An arginine on an exposed strand is the most distinctive residue of this site, placing a positive charge close to a methionine and a leucine. Beyond them the chain turns through a proline- and serine-rich loop into a second strand. The target is a RimJ/RimL family protein N-acetyltransferase from Inhella, and the binder is a helical minibinder of 63 residues. All structures and effects on binding are computed, and none has been tested by experiment.

Target sequence: MLTPVPGARLRLHRLSVADAPFALQLLNDPEWLARVGDRGIRTLAEAERFLAEGYWTRYAEPGLGFYGVERLGTPGLVGVCGLAQRDYLPQPDLGFGFLPEGRGQGLALEAAQAVLDHGWRQGLSEVLATVRLDNLASQRVLEALGLQRQRQMLSPSSGQPLWVYRVTASA

Starting binder sequence: MSSSSELAREIRRLLKRLMKIAEEQGIDIEEFVRYAARKFKDDLEEYLRYLKKVLKNLEREAN

This is the structural model for those sequences.
């Protein structure tokens, strides 16, 4: 299977340049800017370029890539979830972020579980996640997924202290 | 005298300060040091600017 198998409440879509309006909205959402970061992407053309060339769409790498999250019965993407290999981490890391209408309903947990299961099926044996110290909501999602807090690290890109979480394939 | 020599000295000073803060806070900087050494090996001015930014961010988050 080339994509994650979603839970009962959502679909997971590969992203393409056609999703640039959504990406632009998400990358400029106040929670995203505060908790994930600011890439300076402000125009549709910039969002298109990010989708064409950035790390969200590297689906050719087994288990990797970010997927748009859509609720069944309610059209439109409400967030992203996926795995990416960062040049400063030894293993792929889990990332997710949601627009307001996708928060507080357990969608992050459901999407992230599907993404992890996909990663295991594609041959990954270990996944990391990094999260700001003050991002308690994301920390709770990681802990509910069974990731375990390992240490603090200093983000090479931003200089922010982060928790490092880890999970390995059960089987 | 060479600005490269002065840049290298200031970089070492900032790295020592960063390592001290990281040790006091329990923060692992191994990935950061590896990343920075690789990224800035040919540009000491950029390396210095990067370290100043990182220290500013780290000191802000510690409060």
């Amino acid at each position: 299977m080339l994509t994650p198998v979603p839970g009962a409440r959502l679909r997971l879509h590969r992203l393409s340049v056609a999703d640039a309006p959504f990406a632009l909205q998400l990358l400029n959402d106040p929670e995203w800017l505060a908790r994930v970061g600011d890439r300076g992407i402000r125009t549709l053309a910039e969002a298109e370029r990010f989708l064409a060339e950035g790390y969200w769409t590297r689906y050719a790498e087994p288990g990797l890539g970010f997927y748009g999250v859509e609720r069944l019965g309610t059209p439109g993407l409400v967030g992203v979830c996926g795995l990416a290999q960062r040049d400063y981490l030894p293993q792929p890391d889990l990332g997710f972020g949601f627009l307001p209408e996708g928060r507080g309903q357990g969608l992050a947990l459901e999407a992230a579980q599907a993404v992890l299961d996909h990663g295991w099926r594609q041959g990954l044996s270990e996944v990391l996640a990094t999260v700001r110290l003050d991002n308690l909501a994301s920390q709770r999602v990681l802990e509910a997924l069974g990731l375990q807090r390992q240490r603090q690290m200093l983000s090479p890109s931003s200089g922010q202290p982060l928790w490092v979480y880890r999970v390995t394939a059960s089987a | 005298m060479s600005s490269s020599s002065e840049l290298a000295r200031e970089i070492r000073r900032l790295l020592k300060r960063l390592m001290k803060i990281a040790e006091e806070q329990g923060i692992d900087i191994e990935e950061f040091v590896r990343y920075a050494a690789r990224k800035f090996k040919d540009d000491l001015e950029e390396y210095l600017r990067y370290l100043k930014k990182v220290l500013k961010n780290l000191e802000r988050e510690a409060n």

In the starting model, binder loop residues 27 to 29 lie along target R151 to L154, with D28 pairing backbone to backbone with the strand. Binder helix 2 reaches target D87, Y88 and P156, while helix 3 covers P156 to P161. Substitutions are always in the binder, and each candidate is compared with the template, the best design so far.

The first candidate combines L44->P, V54->T and N57->I in helix 3. L44 has no stable target contact, V54 rests on target G159, and N57 hydrogen-bonds to the backbone of target S158. Predicted affinity increases, and all three substitutions enter the template. T54 now meets L154, I57 lies against G159 and Q160, and P44 stays off the interface. Nonpolar coverage may be worth more here than an exposed hydrogen bond, although the contributions cannot be separated.

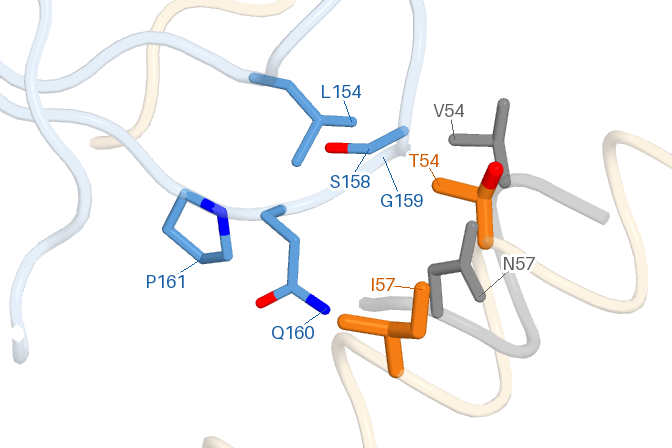
N57->I and V54->T near target L154 and S158 to P161, with old side chains gray, new ones orange and target residues blue. In every panel, a dashed line is a polar contact in that particular model; the discussion ignores those that don't recur across predictions.

E31->W is tested with Y50->T. In helix 2, E31 forms a salt bridge with target R151 and touches M153; in helix 3, Y50 hydrogen-bonds to the P156 backbone. Predicted binding is much weaker. No reliable complex emerges, so any cause is conjecture: tryptophan may crowd the strand, or threonine may be too short to reach the target loop.

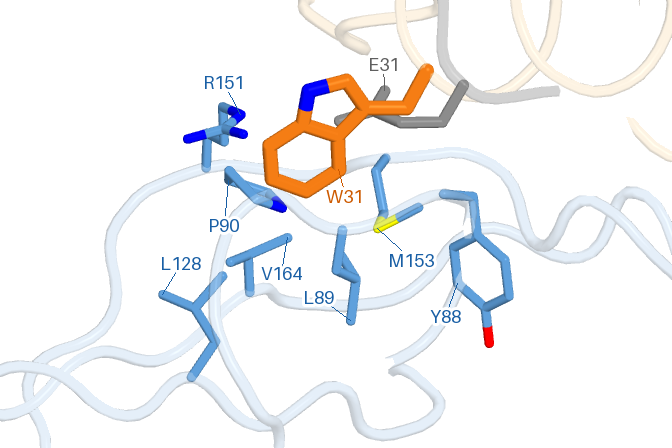
E31->W near target Y88, R151 and M153.

E31->D shortens the same acidic side chain, while L58->F enlarges a helix 3 residue that contacts target L154 and P161. This candidate is expected to be a weaker binder. D31 keeps the salt bridge but leaves M153, F58 retains only L154, and binder D28 loses its backbone hydrogen bond to L154. The size changes may shift the binder against the strand.

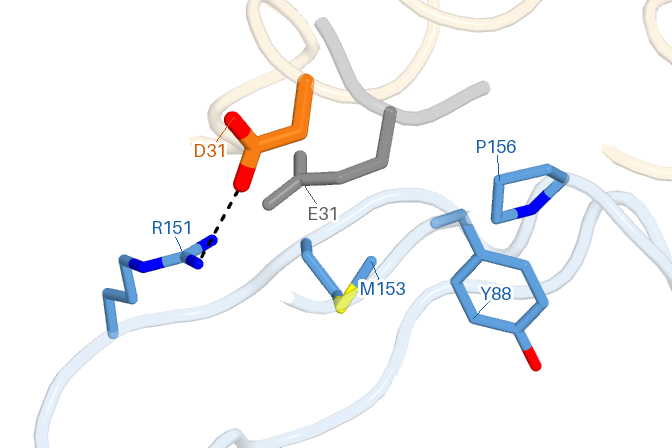
E31->D near target Y88, R151 and M153.

The next pair is D28->H and I57->Y. Besides pairing with the target backbone at Q152 and L154, D28 forms a salt bridge with R151; I57 covers G159 and Q160. The predicted effect is strongly negative, and the binder cannot be placed with confidence. Losing the charge beside R151, or adding a large ring against the second strand, could be responsible.

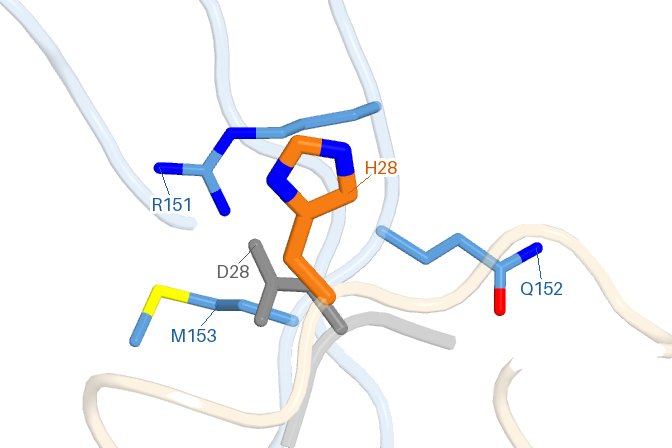
D28->H beside target R151, Q152 and M153.

E31->L and R38->Q replace helix 2 residues that form salt bridges with target R151 and D87, respectively. Predicted affinity decreases. L31 contacts Y88 instead, Q38 has no lasting partner, and binder I27 and L58 both leave P161. Removing both charge pairs together may loosen the fit.

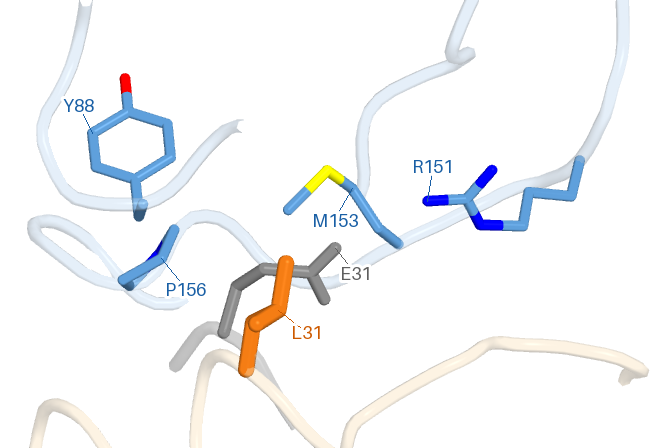
E31->L near target Y88, R151 and M153.

L18->F, F32->L and R38->Y come together. L18, in helix 1, makes no persistent target contact; F32, in helix 2, spans target L154 and P156; and R38 pairs with D87. A much weaker binder is expected, and the model settles on no dependable arrangement. Loss of the ring over the nonpolar patch is one plausible cause among the three changes.

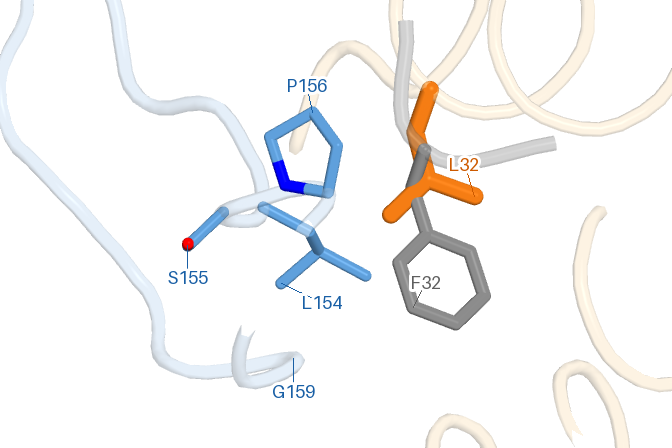
F32->L beside target L154, S155, P156 and G159.

E31->D returns with Y50->A, altering the partners of target R151 and M153 and of the P156 backbone. Predicted affinity falls sharply, with no trustworthy binding geometry. Since D31 costs less when paired with F58, the truncation at position 50 probably adds to the damage.

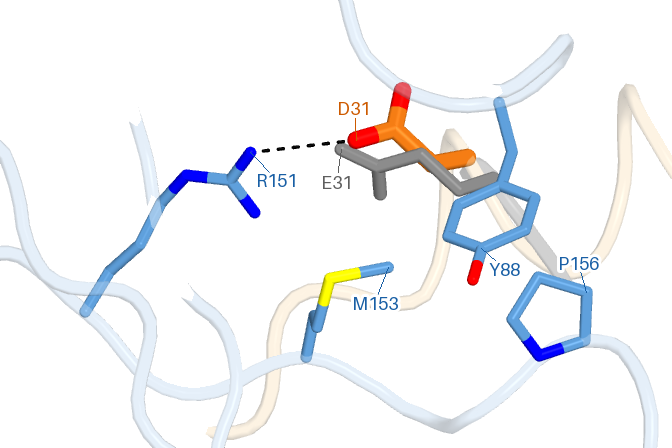
E31->D near target R151, M153 and P156.

F32->L is now paired with I57->A, changing the side chains over target L154 and P156 and over G159 and Q160. Predicted binding is far weaker, and the complex is again poorly defined. Both substitutions remove nonpolar surface. The similar result for both L32 candidates suggests that the aromatic ring matters, though neither tests it alone.

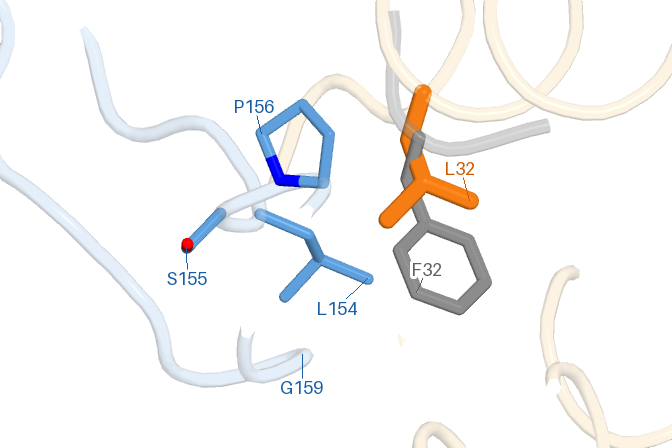
F32->L near target L154, P156 and G159.

L18->I alters the helix 1 position without steady target contact, and Y50->L replaces the tyrosine bonded to the target P156 backbone. This candidate is expected to be a stronger binder and becomes the template. L50 sits against S158, I18 just grazes L154, and binder I57 shifts from G159 to P161. The tyrosine hydrogen bond is evidently dispensable. Leucine may fit the loop better while keeping bulk that alanine and threonine lack, although I18 could also contribute.

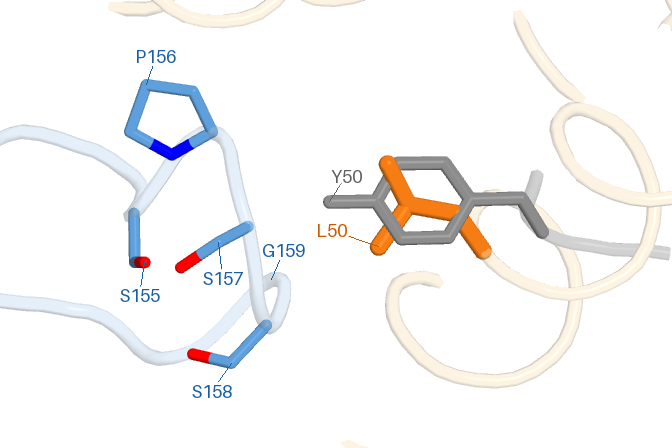
Y50->L beside the target segment S155 to G159.

D28->E and E31->A change both acids that pair with target R151; in this template E31 also touches Y88 and M153. Predicted affinity is essentially unchanged, so the template stays. E28 preserves the salt bridge and backbone pairing and adds side-chain contact with R151 and M153, whereas A31 only brushes the target. The longer acid may compensate for the truncation, and the salt bridge from position 31 appears not to be essential.

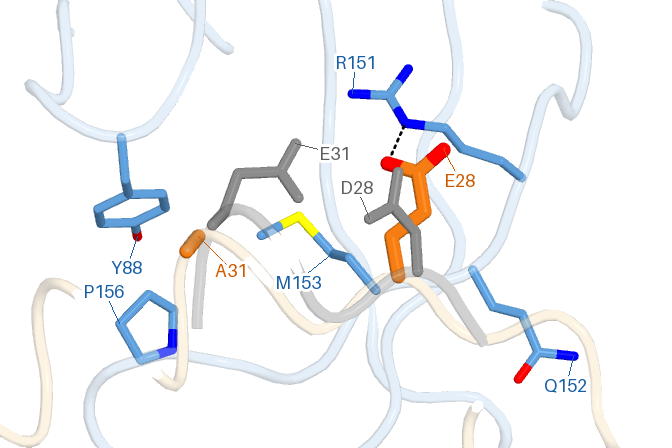
D28->E and E31->A near target Y88, R151, Q152 and M153.

L48->V changes a helix 3 residue away from the interface, and I57->R replaces the one lying on target Q160 and P161. The predicted effect is negative. R57 hydrogen-bonds to Q160 and the S158 backbone but gives up P161, while V48 remains out of contact. Solvent-exposed hydrogen bonds probably repay little of the lost nonpolar contact.

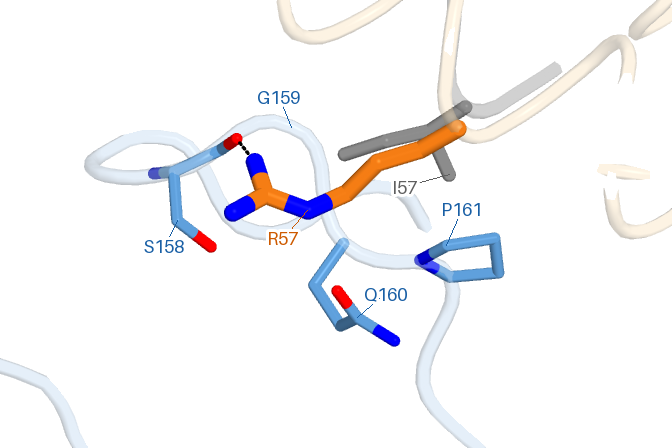
I57->R beside target S158, G159, Q160 and P161.

D28->L and I57->S act on the strand-pairing partner of target R151 and on the contact with Q160 and P161. Predicted affinity decreases greatly. L28 touches R151 but cannot form a salt bridge, and its backbone pairs only with Q152. S57 merely hydrogen-bonds to Q160, and binder E31 loses R151 and M153. Having no acid paired with the arginine, along with less cover on P161, likely explains the drop.

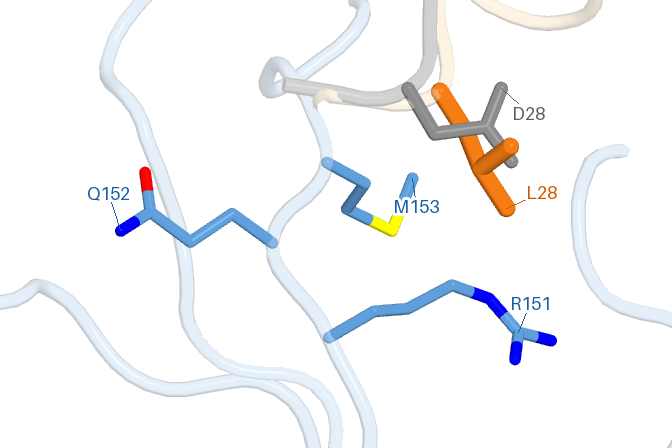
D28->L beside target R151, Q152 and M153.

I27->Q and L50->Q introduce amides where loop residue I27 nestles among target Q152, M153, L154 and P161 and where L50 meets S158. Predicted binding is much weaker, and no convincing complex is obtained. Burying a polar group in the largely nonpolar surroundings of position 27 may be costly, but the share due to Q50 is unknown.

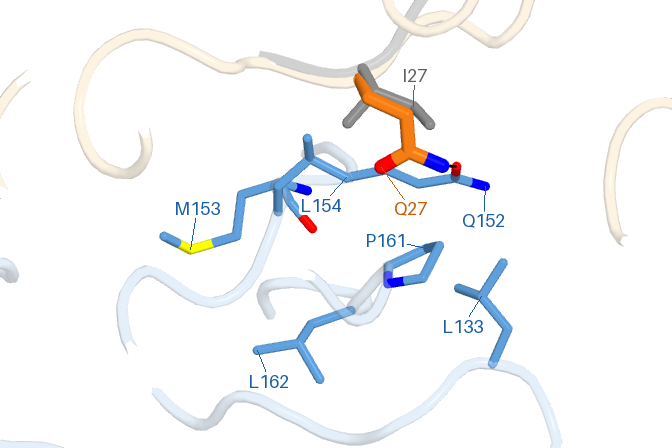
I27->Q among target Q152, M153, L154 and P161.

Y35->L and L50->H affect the helix 2 residue that lies against target D87, Y88 and P156 and the helix 3 contact with S158. Here the predicted effect is strongly negative. L35 keeps the tyrosine's partners, but H50 only skims the loop, and binder E31 detaches from R151 and M153. A poorer fit on either side of the loop may displace helix 2.

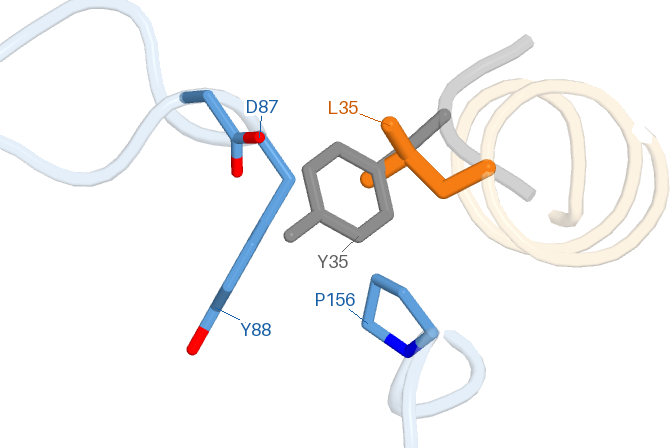
Y35->L beside target D87, Y88 and P156.

R38->M and L50->D follow. R38 has no stable partner in this template, and L50 rests on target S158. Predicted binding is weaker. Neither new side chain holds a target contact, and binder I57 loses Q160. A short, charged aspartate seems a poor replacement for leucine against this uncharged loop.

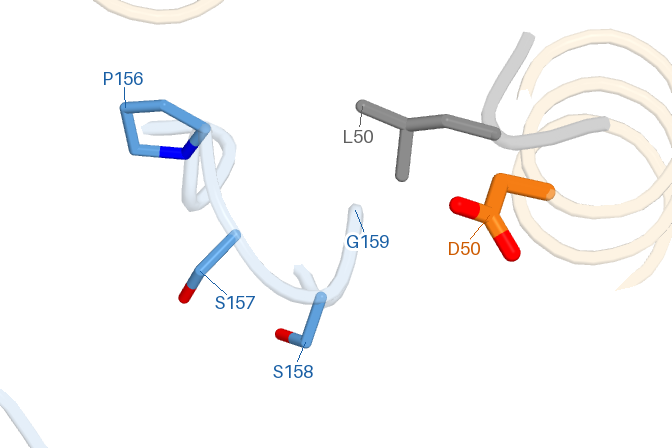
L50->D near target P156, S157, S158 and G159.

D28->E is combined with I29->T in the binder loop, where D28 binds target R151 and the strand backbone and I29 touches L154. Predicted affinity increases, and both substitutions join the template. E28 keeps the salt bridge and backbone hydrogen bonds while also lying against R151, and T29 still contacts L154. The extra methylene may improve the fit to the arginine, but the gain belongs to the pair.

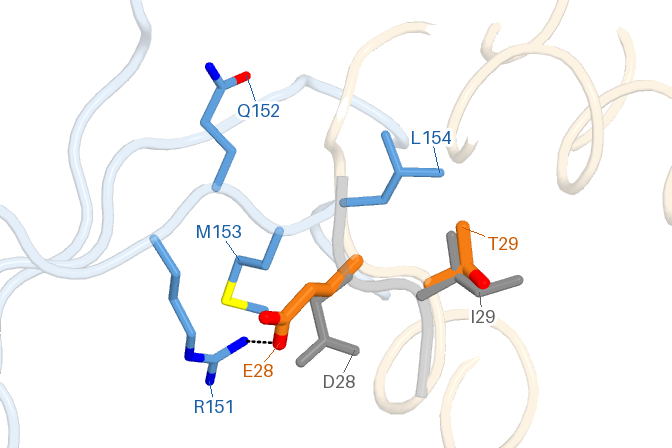
D28->E and I29->T along target R151 to L154.

Y35->N and E61->M replace the ring against target D87, Y88 and P156 and a helix 3 residue that has no steady contact in this template. The candidate is expected to be a weaker binder. N35 reaches only P156, and M61 picks up P161. That new contact apparently does not offset the loss of D87 and Y88.

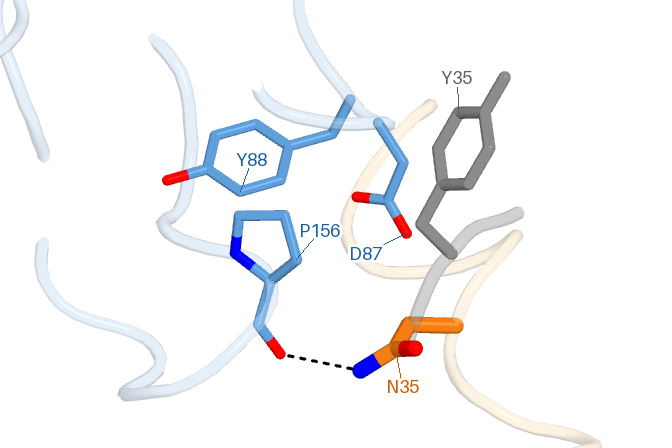
Y35->N beside target D87, Y88 and P156.

The best design overall carries L18->I, D28->E, I29->T, L44->P, Y50->L, V54->T and N57->I. Its interface is modelled with confidence, and its predicted binding is much stronger than that of the starting design.

Final binder sequence: MSSSSELAREIRRLLKRIMKIAEEQGIETEEFVRYAARKFKDDPEEYLRLLKKTLKILEREAN

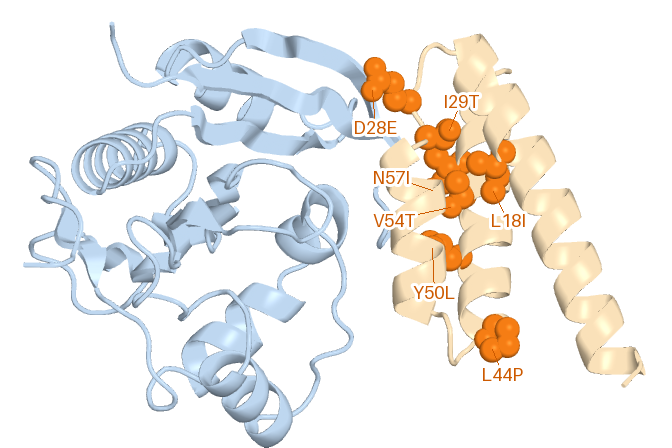
The final complex, with the target pale blue, the binder pale orange and side chains that differ from the start as orange spheres.

The predictions favor a binder that pairs its loop backbone with target Q152 and L154 and presents an acid to R151 from position 28, with glutamate in the best design. Around this anchor they favor isoleucine at 27, between the target strands, and aromatic rings at 32, over L154 and P156, and at 35, against D87, Y88 and P156. In helix 3, medium-sized aliphatic side chains are preferred: leucine at 50 on S158, isoleucine at 57 on Q160 and P161, and leucine at 58 on L154. Threonine is accommodated at 29 and 54. Glutamate at 31 supports R151 and M153, though alanine is tolerated alongside E28.

The predictions disfavor removing the acid at 28, making 27 polar, replacing either aromatic ring, and putting small, polar or charged residues at 50 or 57. Because every candidate carries more than one substitution, these preferences are inferred from combinations.